Interviewer: A tyrosine sits on an exposed strand of our target, a DUF1273 domain-containing protein from a Clostridiales bacterium.

The target sequence is: MNLCNITPPEQTCCFTGHRRIQPSQVEELNKRLSSIIDTLYKEGVRHFRCGGALGFDSLAALAVIRSKREHSDIRLILILPCIDQTHGWSRADERIYERIRESADEVVYTATEYSRQNMLLRDRALVDGCGICVAYMNSASGGTGYTVRYAVRSGLRVLNLGKSAIPIFTTA

The starting minibinder, 75 residues long, is: QQFHLVIRPGGKPPRFDNEKGEDPFLKVLKKVLPDEEAYEELKRLLEEKDDKGLNKFFIKNIKTIEKRMKERRSQ

The two are predicted to dock like this:
Amino acid sequence: MNLCNITPPEQTCCFTGHRRIQPSQVEELNKRLSSIIDTLYKEGVRHFRCGGALGFDSLAALAVIRSKREHSDIRLILILPCIDQTHGWSRADERIYERIRESADEVVYTATEYSRQNMLLRDRALVDGCGICVAYMNSASGGTGYTVRYAVRSGLRVLNLGKSAIPIFTTA
Amino acid sequence: QQFHLVIRPGGKPPRFDNEKGEDPFLKVLKKVLPDEEAYEELKRLLEEKDDKGLNKFFIKNIKTIEKRMKERRSQ
């Protein structure tokens, strides 16, 4: 990661989660996101990284943006897998993404074009240098599972807002 | 707002001498910037290491860049 002025890992949190969120779960998840961000802020966390995808990524970014209104020293960092990530998204989803991008303090593109490999590289870039990972994981498979396993192997404190019974291997 | 164009997460960082030739990001951006004047401006800003100028450049152009990248993917 070629970010200037590396922030201590204990002050940096990443978010990872599924791209589909049942509409009935959104309000509760927003409350939990606001609560966990406030708790982390009180512990000294200031930098929050989001991947820019639909679903949990968007909810997390919007929750961070709301928290910035109360805490001007919160920073939102977008770690994006490619420049054309919103290809094929609805106009409504694209507008939400654009608002999030315009609100971010830093925007990082880890590649130019979409590919499965570039998504995995983004997932590692999202985690590298963080001390905390807030996840919304209901299944250990897929991209969210990959990112959480990488976070665990990297020694991050992982806080899962999804199913708590999912095994997480800790190496620290 | 700050922009970072290329990151290699994990492992060894890219060697700079392997990037002396054509930067893959610049090669793609040449095709999607508004015009050749914008591309030459980007090159000058990078060469001068003008961080404030680079941020202004991307704030001005990022919406067009993303739009044209998506258009290329549809072709």

How do they meet?

Designer: The binder's first strand pairs with the target strand carrying that tyrosine, Tyr109, while its third helix lies across target Ile83. All structures and binding effects here are computed, and however reasonable they seem, none is measured.

Interviewer: The first step changes the binder by Q2Y/K63Y. What happens?

Designer: Gln2 makes backbone hydrogen bonds with target Asp105 and Val107, and Lys63, in the third helix, grazes target Glu98 and Arg101. The variant ranks lower. The binder shifts, and Tyr63 hydrogen-bonds to target Glu102, but Tyr2 loses the backbone pairing and binder Glu66 leaves target Ile83 and Tyr97. Those losses probably outweigh the gain.

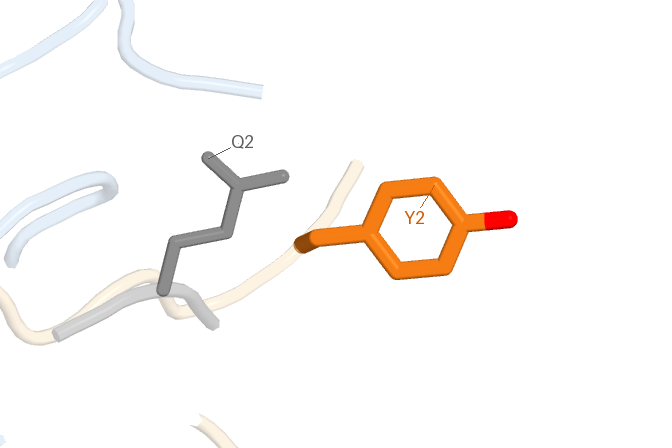
Q2Y, old side chain gray and new orange, with the old binder laid onto the new pose and no target residue, otherwise blue, near enough to draw. Throughout, dashed lines are the polar contacts of just the one model drawn; the discussion ignores those that don't recur across predictions.

Interviewer: And R8K/I62L?

Designer: Loop residue Arg8 brushes target Met1 and Thr110, while Ile62, in the third helix, rests on target Tyr109. This pair is predicted to impair binding. Lys8 has no lasting contact. Leu62 keeps Tyr109 and adds target Arg101, but binder Glu66 loses target Tyr97, perhaps because leucine's different branching disturbs the neighboring packing.

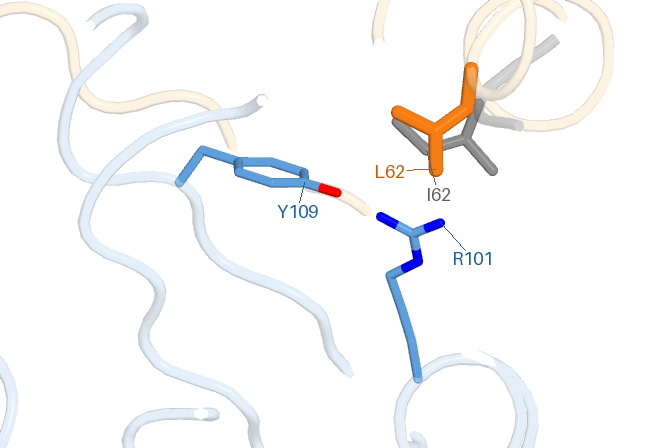
I62L beside target Arg101 and Tyr109.

Interviewer: What about Q1L/R73M?

Designer: Gln1 hydrogen-bonds to the target backbone at Arg101 and Ala104. Arg73, late in the third helix, forms a salt bridge and hydrogen bond with target Asp84 and lies against His87 and Tyr114. By the model, the variant is far less likely to bind, and it has no reliable placement. Both changes remove polar groups, so either could be responsible.

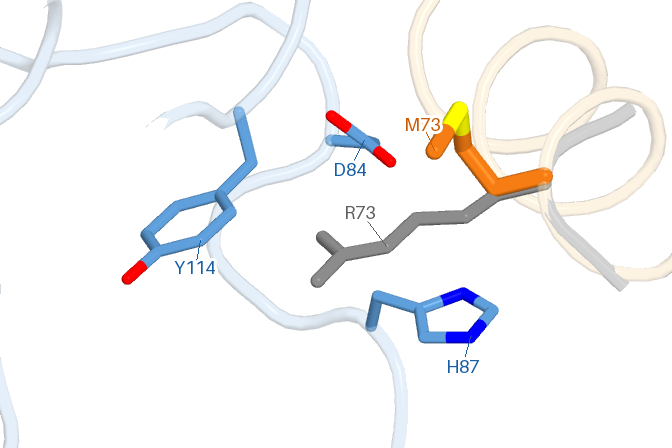
R73M with target Asp84, His87 and Tyr114.

Interviewer: How does Q2Y/I65Y/M69K fare?

Designer: Gln2 pairs with the target backbone, and Ile65 and Met69, on the third helix, cover target Ile83. It ranks far lower. The model cannot settle on an arrangement, though a bulky ring and a charge may suit that nonpolar patch poorly.

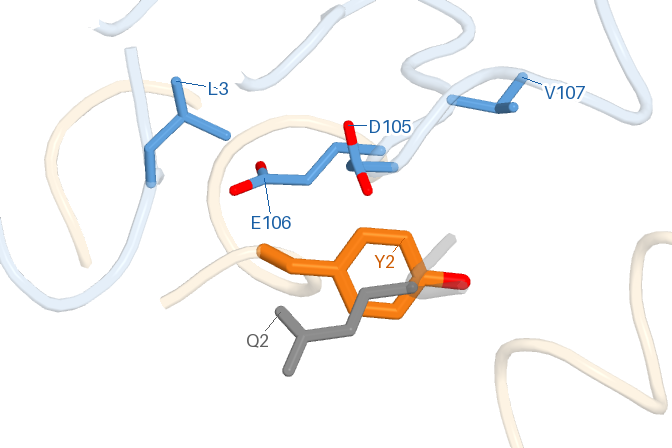
Q2Y laid onto the earlier pose, near target Leu3, Asp105, Glu106 and Val107.

Interviewer: What does D17N do?

Designer: Asp17, on the binder's second strand, has no persistent target contact. The change is predicted to improve binding, so this becomes the parent sequence. Asn17 makes no lasting contact either, and binder His4 leaves target Val108. A negative charge is gone, but the contacts don't explain the gain.

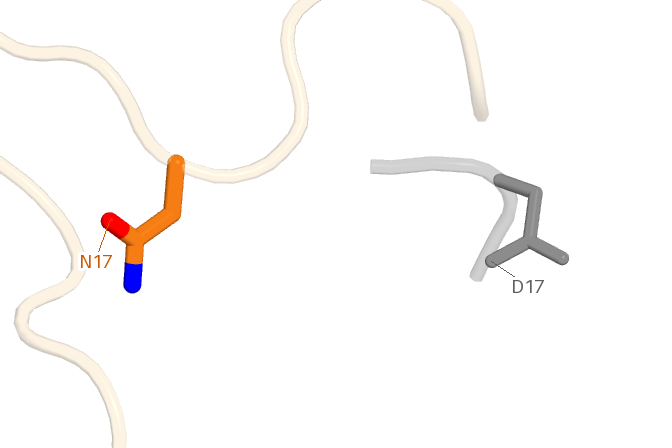
D17N, with the old binder laid onto the new pose and no target residue within drawing range.

Interviewer: From that parent sequence, P9G/I62S?

Designer: Loop residue Pro9 skims target Ala104, Asp105 and Glu106, and Ile62 sits against target Tyr109. Predicted binding is much worse, with no dependable pose. Glycine may loosen the loop, and serine offers little nonpolar surface to the tyrosine, but the effects can't be separated.

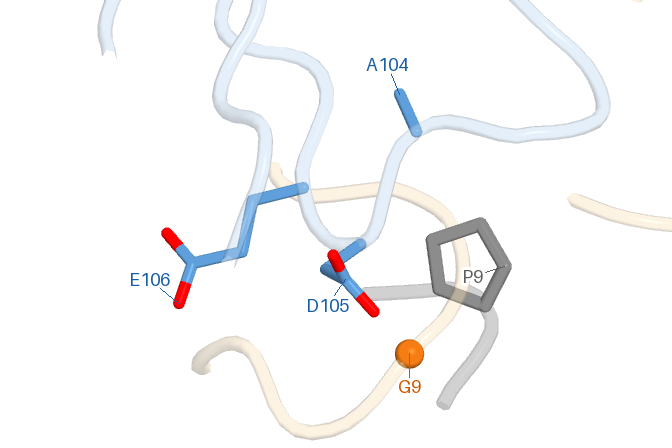
P9G near target Ala104, Asp105 and Glu106.

Interviewer: And R73N alone?

Designer: Arg73 engages target Asp84, His87 and Tyr114, and replacing it ranks lower. Asn73 still hydrogen-bonds to Asp84, but the salt bridge and packing disappear. This isolated change suggests that the target's acidic loop suits a long, positively charged partner.

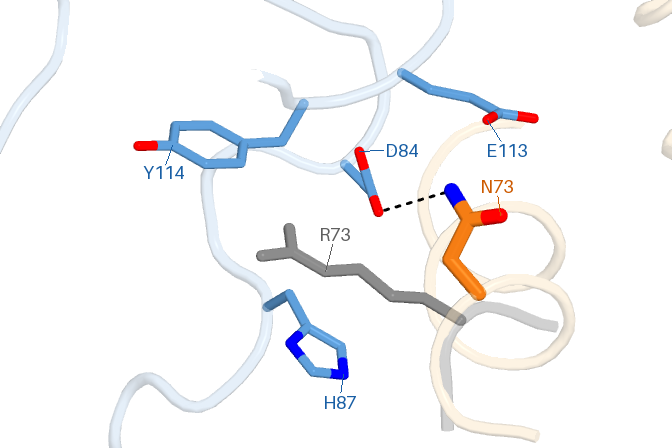
R73N with target Asp84, His87, Glu113 and Tyr114.

Interviewer: What comes of F25Y/E66Q?

Designer: Phe25, on the first helix, contacts target Ile83 and Thr112. Glu66, on the third, lies against target Ile83, hydrogen-bonds to Tyr97 and Tyr109, and forms a salt bridge with Arg101. The variant is predicted to bind far worse. The pose moves, and Tyr25 trades Ile83 for target Ala111. Gln66 hydrogen-bonds to Arg101 but loses the salt bridge and the bonds to the tyrosines. The missing charge is a plausible cause, though Tyr25 may contribute.

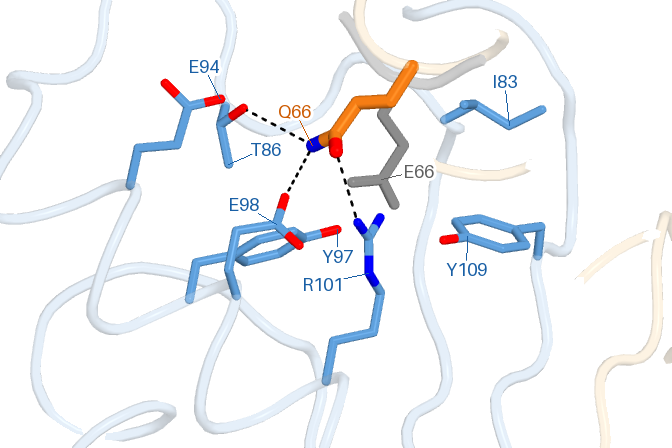
E66Q among target Ile83, Tyr97, Arg101 and Tyr109.

Interviewer: How about H4L/T64I?

Designer: In the current parent sequence, His4, on the first strand, touches target Thr110, while Thr64, on the third helix, has no regular partner on the target. This step ranks higher, and both changes carry forward. Leu4 nestles against target Ile83, Ala111 and Thr112 and pairs with the backbone of Tyr109, while Ile64 stays off the interface. Leucine plausibly fits that largely nonpolar patch, although neither change is tested alone.

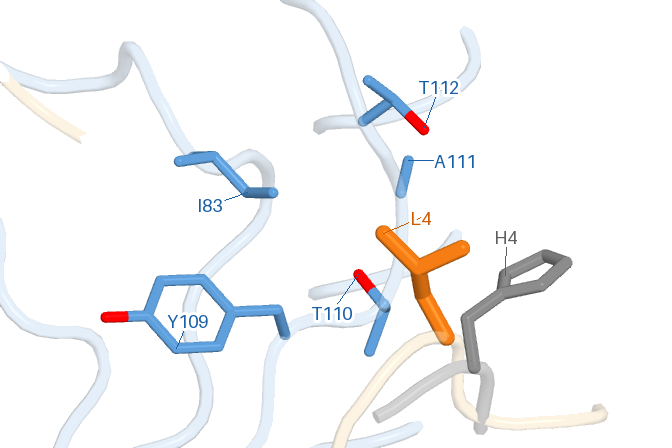
H4L with target Ile83, Tyr109, Thr110, Ala111 and Thr112.

Interviewer: Then I7A/R8K/I65L?

Designer: Ile7, on the first strand, pairs with the backbone of target Val107. Arg8 now forms a salt bridge with target Glu106, and Ile65 only grazes target Ile83. The model makes binding much less likely. In a shifted pose, Ala7 and Lys8 merely brush target Thr110, Leu65 remains marginal, and binder Leu4 loses Ile83. Alanine favors strands less than isoleucine does, which might let the pairing slip.

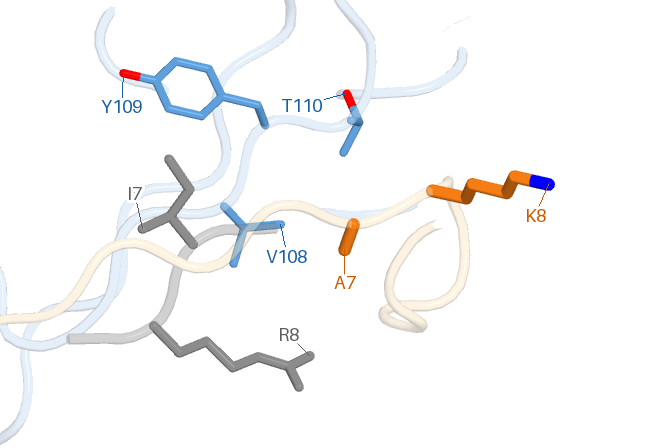
R8K and I7A near target Val108, Tyr109 and Thr110, with the old binder laid onto the new pose.

Interviewer: What is predicted for R8H/D35S?

Designer: Arg8 has that bridge to target Glu106, and Asp35, in a binder loop, has no stable target contact. The pair is predicted to bind worse. His8 touches Glu106 without the bridge, Ser35 stays uninvolved, and binder Leu4 loses target Ile83. Either lost interaction could matter in this combination.

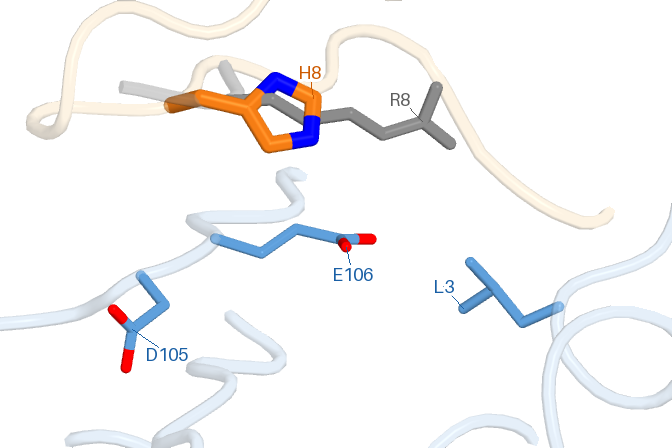
R8H beside target Leu3, Asp105 and Glu106.

Interviewer: And I7G by itself?

Designer: Ile7 bonds to target Val107 through its backbone. Glycine there ranks lower. The strand slides, so binder Val6 takes over that pairing and Leu4 leaves target Ile83, Ala111 and Thr112. Gly7 only skims target Asp105 and Glu106. Even where the bond comes from the backbone, a branched side chain probably helps keep the strands aligned.

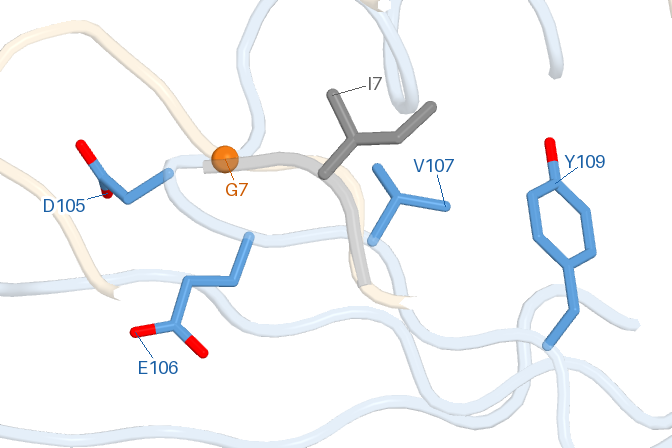
I7G with target Asp105, Glu106, Val107 and Tyr109.

Interviewer: Where does F25A/E66Q land?

Designer: Phe25 leans on target Ile83, and Glu66 holds its network with target Tyr97, Arg101 and Tyr109. The changes are predicted to impair binding severely, leaving no trustworthy pose. Both E66Q variants fare badly, but both also replace Phe25, so lost charge and altered packing remain entangled.

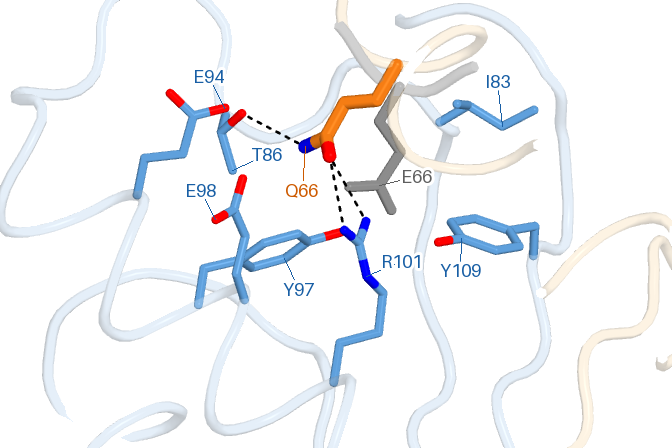
E66Q with target Ile83, Tyr97, Arg101 and Tyr109.

Interviewer: What about R8H/F16I/D23E?

Designer: Arg8 bridges to target Glu106. Phe16, on the second strand, and Asp23, in a loop, lack lasting target contacts. This variant is more likely to bind, by the model, and becomes the parent sequence. His8 now hydrogen-bonds to Glu106, while Ile16 and Glu23 stay off the interface. Binder Ile7, Pro9 and Lys20 gain contacts with target Val107, Ala104 and Thr110, respectively. Since R8H also appears in a lower-ranked variant, its companions may matter, perhaps by adjusting how the strands sit.

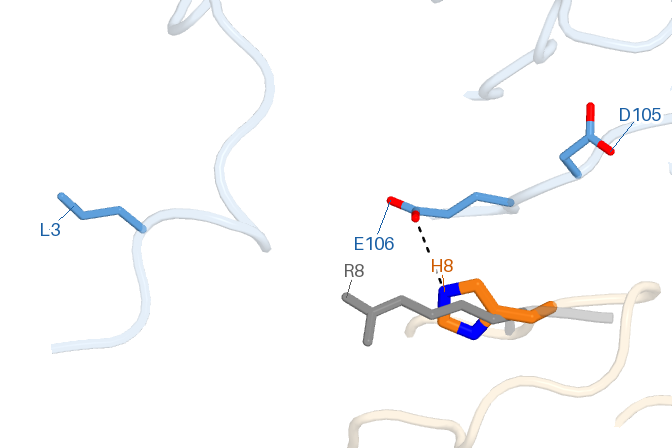
R8H near target Leu3, Asp105 and Glu106.

Interviewer: And L29M?

Designer: Leu29, on the first helix, has no consistent contact with the target. The change ranks much lower. Met29 just reaches target Ile83, while binder Phe25 loses it, and the hydrogen bonds from binder His8 and Lys20 vanish. Leucine may support the fold that positions those residues.

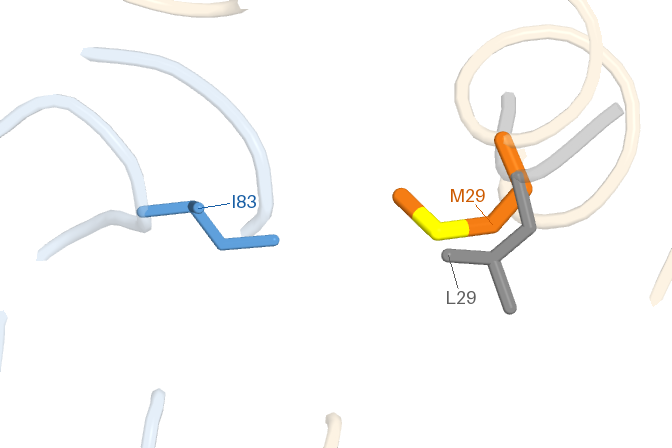
L29M beside target Ile83.

Interviewer: Which design is best overall?

Designer: The one carrying H4L/R8H/F16I/D17N/D23E/T64I. It is predicted to bind far better than the start, with a confidently modelled interface.

Its sequence is: QQFLLVIHPGGKPPRINNEKGEEPFLKVLKKVLPDEEAYEELKRLLEEKDDKGLNKFFIKNIKIIEKRMKERRSQ

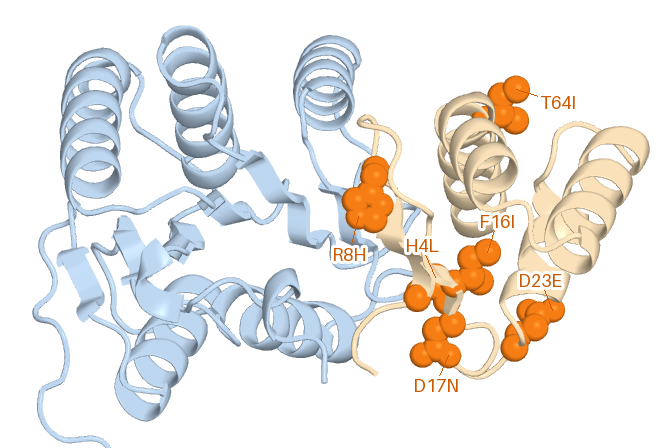
The final complex, target pale blue and binder pale orange, with side chains that differ from the start as orange spheres.

Interviewer: So what does this target want from a binder?

Designer: The predictions favor a well-aligned strand, with binder Leu5 and Ile7 pairing with target Tyr109 and Val107, and position 8 offering a polar partner to target Glu106. They favor nonpolar cover for target Ile83 and Thr112 from binder Leu4, Phe25 and Met69, and for Tyr109 from binder Ile62. On the third helix, the best design keeps acidic Glu66 facing target Tyr97, Arg101 and Tyr109, while basic Lys63, Lys70 and Arg73 meet target Glu98, Glu94 and Asp84.

Single changes argue against glycine at binder position 7, methionine at 29, and a short, neutral side chain at 73. Combined changes suggest, less directly, avoiding a neutral residue at 66 or polar replacements in the nonpolar cover. Residues away from the interface deserve care too, since changing them can move predicted binding in either direction.